The target is a PqqD family protein from Oscillospiraceae.

Target sequence: MKIKDGFLVKKIVDDYLVVPTGDNIVDFAVAVSLNESGAFLWEQLKSDRTKEDLVRALMAEYEAVDNATAEKDVVEFISLLKSHGFLSE

Starting minibinder sequence: KKKYRRIYIIILKMSNKGPFVLLKSENPKGKYGKRMYLVKIDPDTNTIDFIIPLEDKEDIKEGLKRLDEYLKKLGKPDPKIEEIKKELEKYLNQ

Predicted complex (target, then binder):
Amino acid sequence: MKIKDGFLVKKIVDDYLVVPTGDNIVDFAVAVSLNESGAFLWEQLKSDRTKEDLVRALMAEYEAVDNATAEKDVVEFISLLKSHGFLSE
Amino acid sequence: KKKYRRIYIIILKMSNKGPFVLLKSENPKGKYGKRMYLVKIDPDTNTIDFIIPLEDKEDIKEGLKRLDEYLKKLGKPDPKIEEIKKELEKYLNQ
């Protein structure tokens, strides 16, 4: 799974704002705000990743997150991105 | 390693297509509260010129200033910008 092209990410204080650009301005009616860990997963998904890849990446980057928590958070993140059409495939 | 804070994602509705867009959270009464942003999009490149978080009245005043500066450079009225101004002015009123 991979995020579609045509989004810009801008850090604003502690949050990251993701806004459609180019042709995606026409196709998307929403933007998203992410915290740092959400923005990390967004960045990982600029390349083709599996759920397992994202869980591994999250646990490698952050301390004190166990596999169950990482998997839950990754699944919820993926589900939201899929439901709003951010993912190709 | 960084300290883990659980992922959050806030969906923001876009008011229009530009050159200025007002973003508002879909669930202002939810866990993350009301979020509002003024975004300037360059109409020639469809890229972001700037973003202003609109958290207090000073932010609203800065947003209105940016809208007025654009209208001055444009040299003519723009009904979408006037609509955004009218909405922001509601937040300044008593």
């Amino acid at each position: 799974m991979k995020i579609k092209d045509g989004f810009l990410v801008k850090k604003i204080v502690d949050d990251y704002l993701v806004v459609p650009t180019g042709d995606n301005i026409v196709d998307f009616a929403v933007a998203v705000s992410l915290n740092e860990s959400g923005a990390f997963l967004w960045e990982q998904l600029k390349s083709d990743r599996t759920k397992e890849d994202l869980v591994r990446a999250l646990m490698a980057e952050y301390e004190a997150v166990d596999n169950a928590t990482a998997e839950k958070d990754v699944v919820e993140f993926i589900s939201l991105l899929k439901s709003h059409g951010f993912l190709s495939e | 390693k960084k300290k883990y804070r659980r992922i959050y994602i806030i969906i923001l509705k876009m008011s229009n297509k530009g050159p200025f867009v007002l973003l508002k959270s879909e669930n202002p009464k939810g866990k993350y509260g009301k979020r509002m942003y003024l975004v300037k999009i360059d109409p020639d490149t469809n890229t972001i010129d700037f973003i202003i978080p609109l958290e207090d009245k000073e932010d609203i005043k800065e947003g209105l200033k940016r809208l007025d500066e654009y209208l001055k450079k444009l040299g003519k009225p723009d009904p979408k910008i006037e609509e955004i101004k009218k909405e922001l002015e509601k937040y300044l009123n008593q």

Nothing here is measured in the laboratory: all structures and effects on binding are computed predictions.

Problem: Binder Lys2 forms salt bridges with target Glu36 and Glu61, Lys17 touches target Ile25, and Tyr37 rests on target Ile12 and Leu17. What do Lys2→Arg, Lys17→Phe and Tyr37→Arg do together?

Solution: Predicted binding is about the same, so the starting sequence remains the working design. Arg2 keeps both bridges, Phe17 finds no lasting contact, and Arg37 trades hydrophobic packing for a bridge to target Asp15. Gains and losses may cancel.

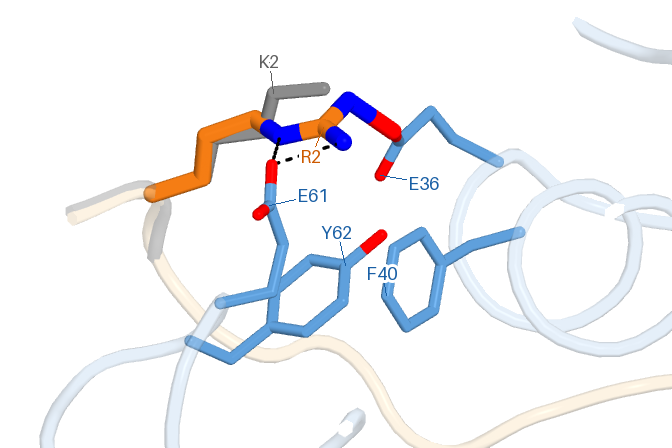
Lys2→Arg near target Glu36, Glu61 and Tyr62, with the old side chain gray, the new one orange and target residues blue. In every panel, a dashed line is a polar contact in that particular model; the discussion ignores those that don't recur across predictions.

Problem: Tyr8, in the binder's first strand, hydrogen-bonds to target Asp15 and uses its backbone to hold target Asn35. How does Tyr8→Arg fare?

Solution: The predicted effect is neutral, and Tyr8 stays. Arg8 keeps the backbone bonds and pairs with target Asp15, but binder Arg35 loses its own bridge there, so one ion pair seems simply to replace another.

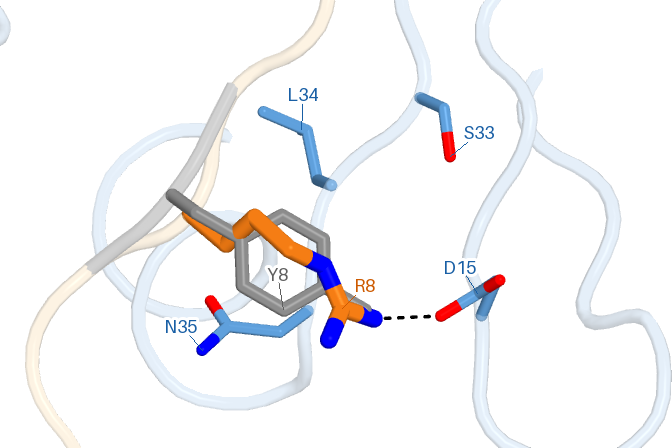
Tyr8→Arg beside target Asp15 and Asn35.

Problem: Binder Ile7 lies against target Ser37, Gly38, Leu41, Asp73 and Phe77, Tyr8 bonds to target Asp15 and Asn35, and Leu12 pairs with target Ala31. What follows from Ile7→Leu, Tyr8→Thr and Leu12→Val?

Solution: The mutant is predicted to bind more weakly and is dropped. Leu7 misses target Gly38 and Phe77, and Thr8 falls short of target Asp15, while Val12 keeps its contacts. A looser fit against the target's helices may contribute, though no mutation is isolated.

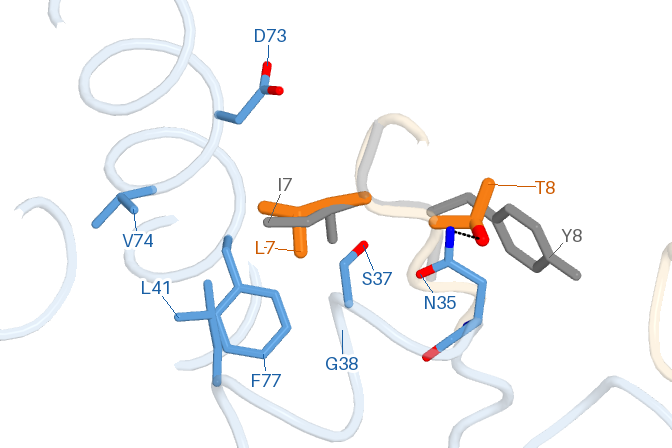
Ile7→Leu and Tyr8→Thr among target Asn35, Gly38, Leu41 and Phe77.

Problem: Binder Leu12 sits on target Ala31, Tyr37 on target Ile12 and Leu17, and Ile48 on target Leu8. What happens with Leu12→Phe, Tyr37→Arg and Ile48→Arg?

Solution: The modelled interaction gets much weaker, so none is kept. Phe12 adds contact with target Ser33, but Arg37 has no stable partner and Arg48 only grazes target Lys10. Placing charges over the hydrophobic face of the target's sheet is a plausible cost.

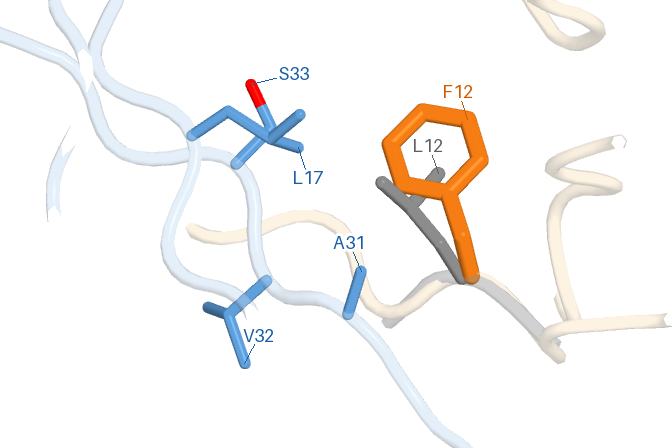
Leu12→Phe near target Leu17, Ala31 and Ser33.

Problem: Ile41, in the binder's third strand, only brushes target Ile25. What is the effect of Ile41→Tyr?

Solution: The predicted effect is positive, and this mutant becomes the working design. Tyr41 packs against target Ile25 and hydrogen-bonds to the backbone of target Pro20. Nearby, binder Asn46 gains a backbone bond to target Gly22, and Ile48 reaches target Thr21. The longer, hydroxyl-tipped side chain probably anchors this target loop.

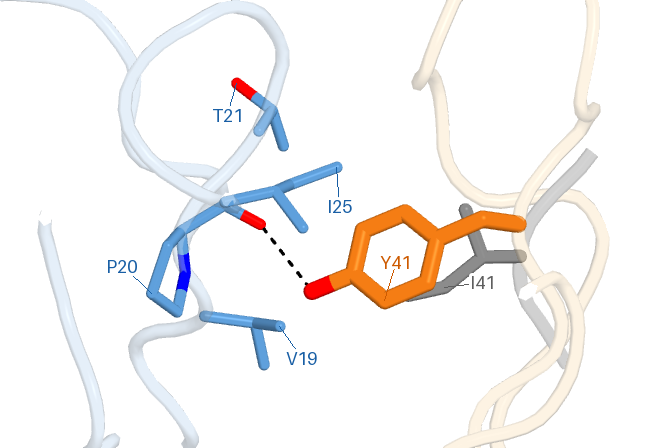
Ile41→Tyr beside target Pro20, Thr21 and Ile25.

Problem: Binder Arg6 forms a salt bridge with target Asp73, Ile7 nestles against the target's helices, and Pro28 has no lasting target contact. How do Arg6→Pro, Ile7→Pro and Pro28→Tyr fare?

Solution: Together they are predicted to weaken binding and are discarded. Pro6 loses the bridge, Pro7 keeps most of the packing, and Tyr28 gains nothing. Binder Tyr8 also loses a backbone bond to target Asn35, suggesting that consecutive prolines strain the entry into the strand.

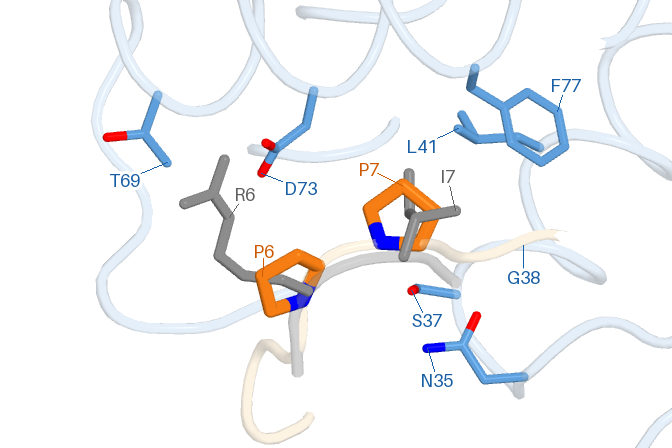
Arg6→Pro and Ile7→Pro near target Asn35, Leu41, Asp73 and Phe77.

Problem: Binder Lys1 bonds to the backbone of target Met59 and lies along target Ala60 to Glu63. What does Lys1→Ser do?

Solution: Modelled binding hardly moves, and Lys1 stays. Ser1 touches only target Glu63, to which it hydrogen-bonds, so the lysine's wider contacts at this chain end appear to matter little.

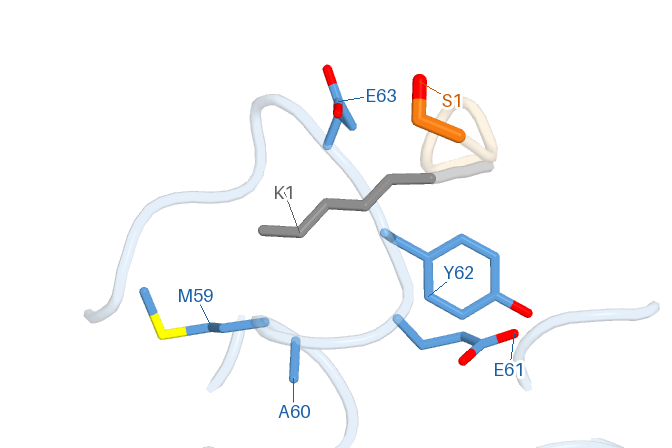
Lys1→Ser beside target Met59 to Glu63.

Problem: Binder Ile11 touches target Val30, Leu80 and His84, Leu23 touches target Leu17 and Ala31, and Tyr37 covers target Ile12 and Leu17. What comes of Ile11→Thr, Leu23→Tyr and Tyr37→His?

Solution: The predicted effect is strongly negative, and the working design stands. Thr11 hydrogen-bonds to target His84 but leaves Leu80, Tyr23 shifts off target Leu17, and His37 loses target Ile12. Binder Met14 also slips from target Pro20 and Val30. The combined loss of hydrophobic packing is the likely cause.

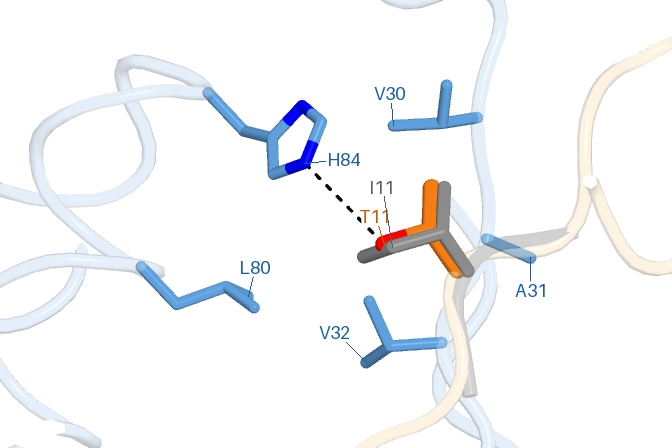
Ile11→Thr near target Val30, Leu80 and His84.

Problem: Lys31 sits in a binder loop with no persistent target contact. What is the effect of Lys31→Glu?

Solution: Predicted binding is essentially unchanged, and the mutation is not kept. Glu31 also has no partner, so the charge reversal is probably too remote to matter.

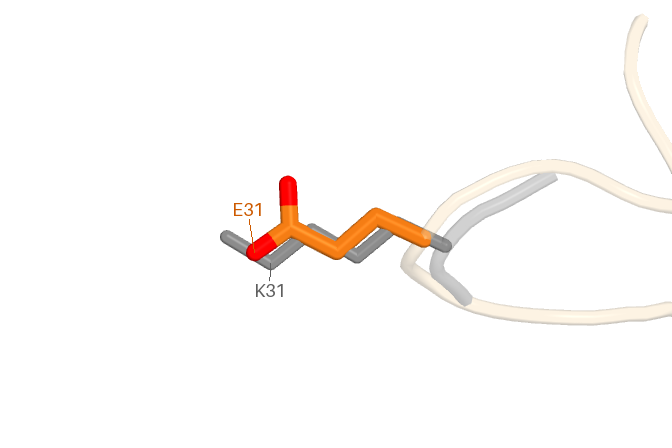
Lys31→Glu, with no target residue close enough to draw.

Problem: Binder Lys13 and Glu55 graze target Ala29 and Val13, respectively, while Tyr41 holds target Pro20 and Ile25. What happens with Lys13→Asn, Tyr41→Leu and Glu55→Tyr?

Solution: The modelled interaction gets weaker, so all are dropped. Asn13 and Tyr55 remain marginal. Leu41 still touches target Ile25 but has no hydroxyl for target Pro20, and binder Asn46 and Ile48 lose packing on that loop. Losing the tyrosine is the likeliest explanation, though it is not tested alone.

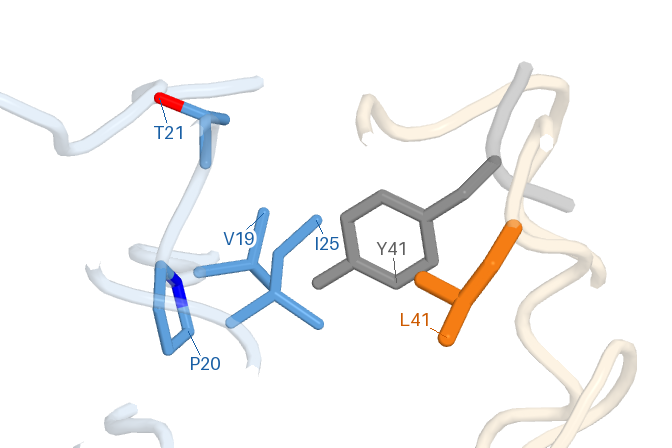
Tyr41→Leu beside target Val19, Pro20 and Ile25.

Problem: Binder Lys1 runs along target Met59 to Glu63. How does Lys1→Arg compare?

Solution: The predicted effect is negligible, and Lys1 remains. Arg1 keeps the bond to the target Met59 backbone and most other contacts, again suggesting a tolerant position.

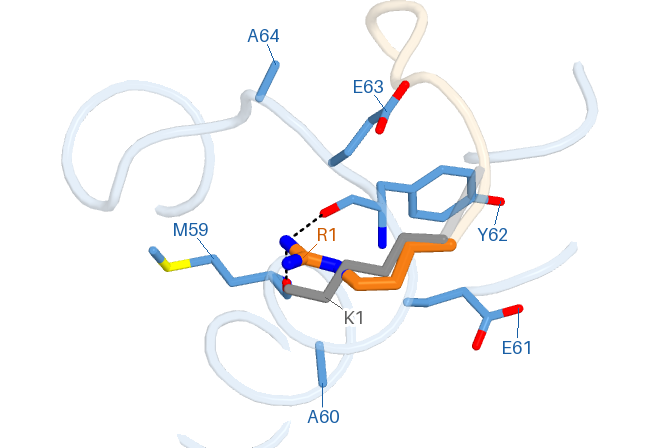
Lys1→Arg alongside target Met59 to Ala64.

Problem: Pro53, in the binder's fourth strand, rests on target Ile12. What does Pro53→Ala do?

Solution: The mutant is predicted to bind about as tightly and is not adopted. Ala53 only skims target Ile12, perhaps at little cost because binder Tyr37 and Ile51 also cover it.

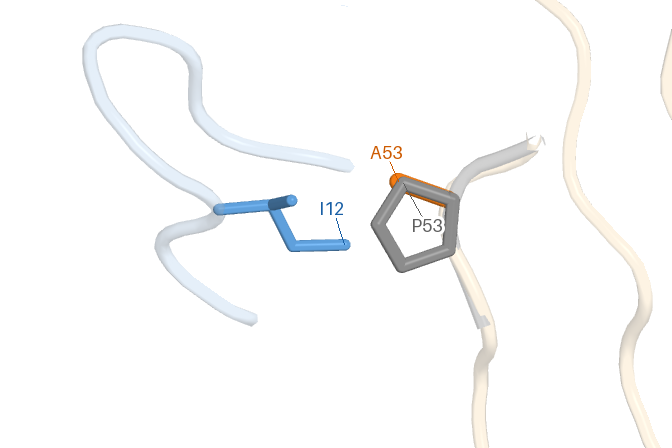
Pro53→Ala next to target Ile12.

Problem: Binder Asn46 touches target Gly22 and Ile25 and shares a backbone hydrogen bond with that glycine. What follows from Asn46→Ile?

Solution: The predicted effect is negative, so Asn46 stays. Ile46 touches both residues but loses the bond, and binder Ile48 leaves target Thr21. Asparagine may permit a loop shape that a branched side chain disfavors.

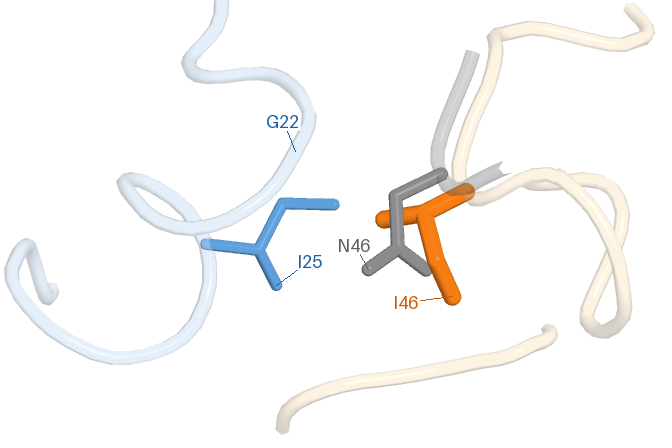
Asn46→Ile near target Gly22 and Ile25.

Problem: Binder Lys2 pairs with target Glu36 and Glu61, while Tyr41 and Asn46 bond to the backbone of target Pro20 and Gly22. How do Lys2→Arg, Tyr41→Leu and Asn46→Glu fare?

Solution: This combination is predicted to weaken binding and is set aside. Arg2 preserves its bridges, but Leu41 moves to target Val19 and Glu46 makes only glancing contacts. Both hydrogen bonds to the target loop disappear, which probably accounts for the decline.

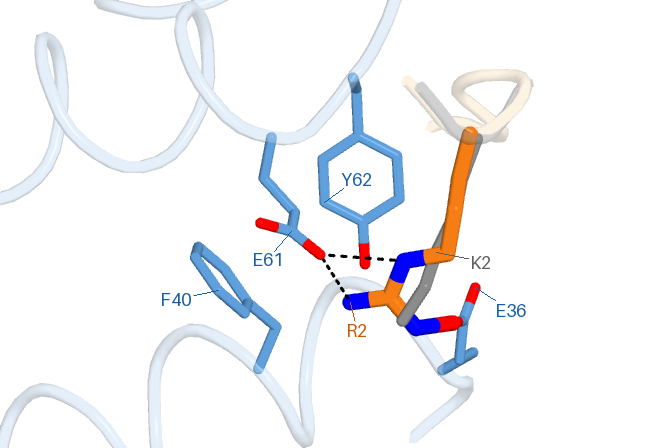
Lys2→Arg among target Glu36, Phe40, Glu61 and Tyr62.

Problem: Ile51, in the binder's fourth strand, lies against target Lys10, Ile12 and Leu17. What is the effect of Ile51→Leu?

Solution: The mutant is predicted to bind more weakly, and Ile51 stays. Leu51 touches the same residues, so the contacts offer no explanation. Isoleucine's general preference for strands may play a part.

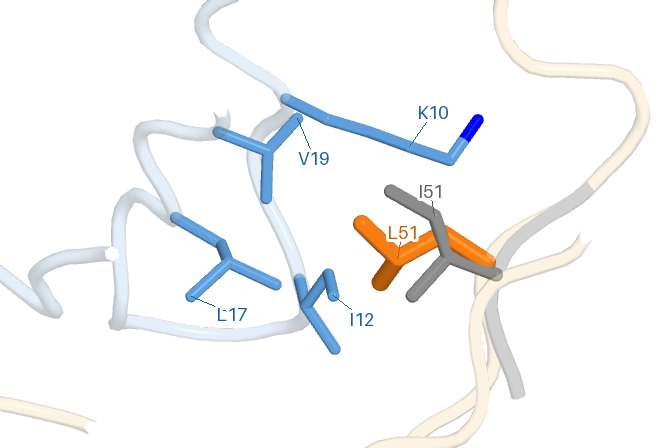
Ile51→Leu against target Lys10, Ile12 and Leu17.

Problem: Binder Leu12 pairs its backbone with target Ala31 and packs against target Ala31 and Val32. What does Leu12→Val do alone?

Solution: The modelled interaction weakens, so Leu12 is retained. Val12 keeps the pairing but loses target Val32, which binder Ile11 now touches, and binder Tyr8 loses its bond to target Asp15. The shorter side chain may fill this site less well.

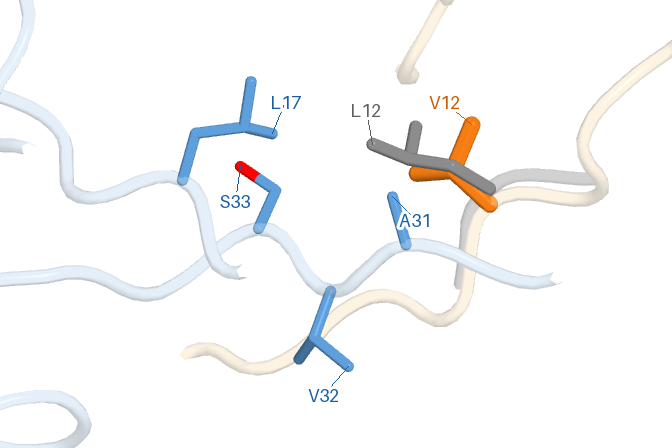
Leu12→Val near target Leu17, Ala31 and Val32.

Problem: Binder Ile7 sits against the target's helices, Ile48 touches target Leu8, Val19 and Thr21, and Arg66, in a binder helix, has no lasting target contact. What comes of Ile7→Pro, Ile48→Val and Arg66→Tyr?

Solution: The mutant is predicted to bind more tightly and becomes the working design. Pro7 keeps target Ser37, Leu41, Asp73 and Phe77, Val48 keeps only target Leu8, and Tyr66 remains unengaged. Binder Ile9 gains target Leu81, while Arg6 loses both its bridge to target Asp73 and its closeness to the like-charged target Lys72. The contacts do not clearly explain the gain. A lone proline might stiffen the loop usefully, but no single mutation can be credited.

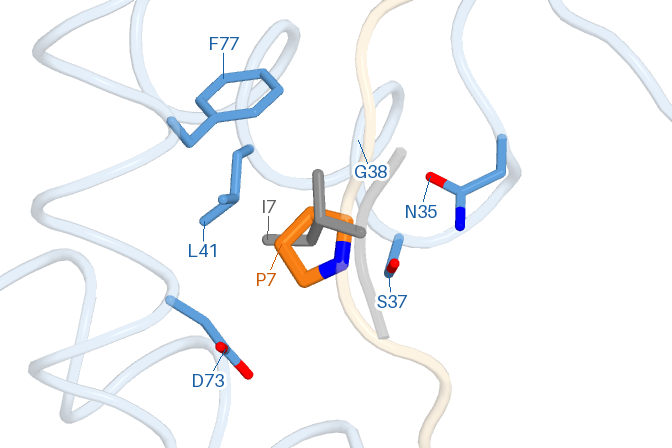
Ile7→Pro among target Ser37, Leu41, Asp73 and Phe77.

Problem: Leu23, in the binder's second strand, touches target Leu17 and Ala31. What happens with Leu23→Trp?

Solution: Predicted binding becomes far weaker, and Leu23 stays. Trp23 makes no stable target contact, and binder Pro7, Leu12 and Tyr41 lose hold of target Phe77, Val32 and Pro20, respectively. The ring seems too bulky for this space and probably displaces the binder.

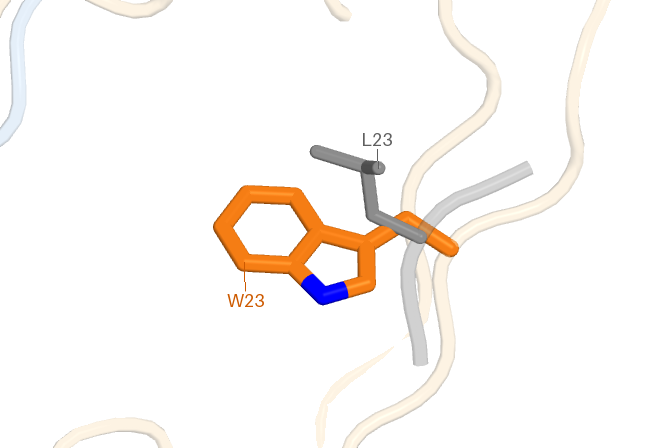
Leu23→Trp, with the old binder overlaid on the new pose and no target residue close enough to draw.

Problem: Binder Lys3 brushes target Tyr62 and Glu63, Ile10 pairs with and packs against target Ser33, and Ile11 touches target Val30 and His84. How do Lys3→Arg, Ile10→Val and Ile11→Thr fare?

Solution: The predicted effect is roughly neutral, and none is adopted. Arg3 stays peripheral, Val10 keeps only the backbone pairing, and Thr11 adds a hydrogen bond to target His84. This tolerance suggests that the earlier large decline involving Thr11 owed more to Tyr23 or His37.

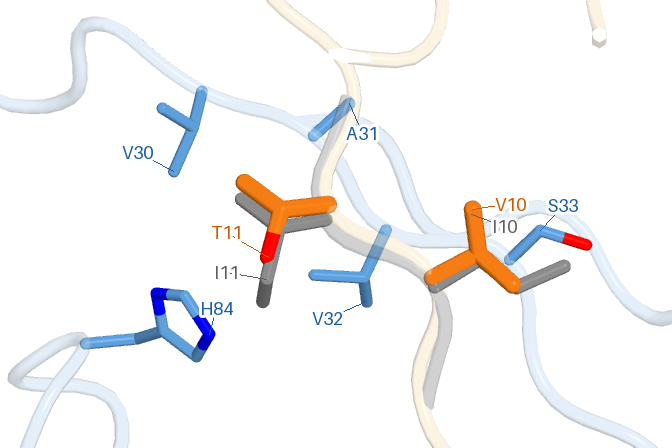
Ile10→Val and Ile11→Thr near target Val30, Ser33 and His84.

The best design carries Ile7→Pro, Ile41→Tyr, Ile48→Val and Arg66→Tyr. It is predicted to bind much more tightly than the start, with a confidently modelled interface.

Final sequence: KKKYRRPYIIILKMSNKGPFVLLKSENPKGKYGKRMYLVKYDPDTNTVDFIIPLEDKEDIKEGLKYLDEYLKKLGKPDPKIEEIKKELEKYLNQ

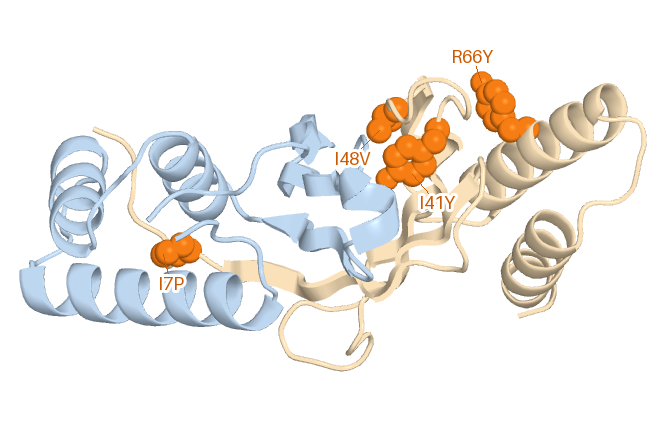
The final complex, with the target pale blue, the binder pale orange and the mutated side chains as orange spheres.

The predictions favor a binder whose strand, residues 8 to 14, runs along target Ala29 to Asn35 through backbone hydrogen bonds, with Pro7 and Ile9 resting on the target's helices around Phe77. The target's sheet around Ile12, Leu17 and Ala31 appears to want closely fitted hydrophobic side chains, supplied by binder Leu12, Leu23, Tyr37 and Ile51. The target loop from Pro20 to Ile25 favors hydrogen bonds to its backbone, from binder Tyr41 and Asn46. A basic residue at binder position 2 complements target Glu36 and Glu61, while positions 1, 31 and 53 tolerate the changes tried.

The predictions argue against a bulky ring at binder position 23, valine at 12, leucine at 51, and losing the hydrogen bonds at 41 or 46. Less certainly, since the evidence comes from combined mutations, they also disfavor consecutive prolines at 6 and 7, and arginines at both 37 and 48.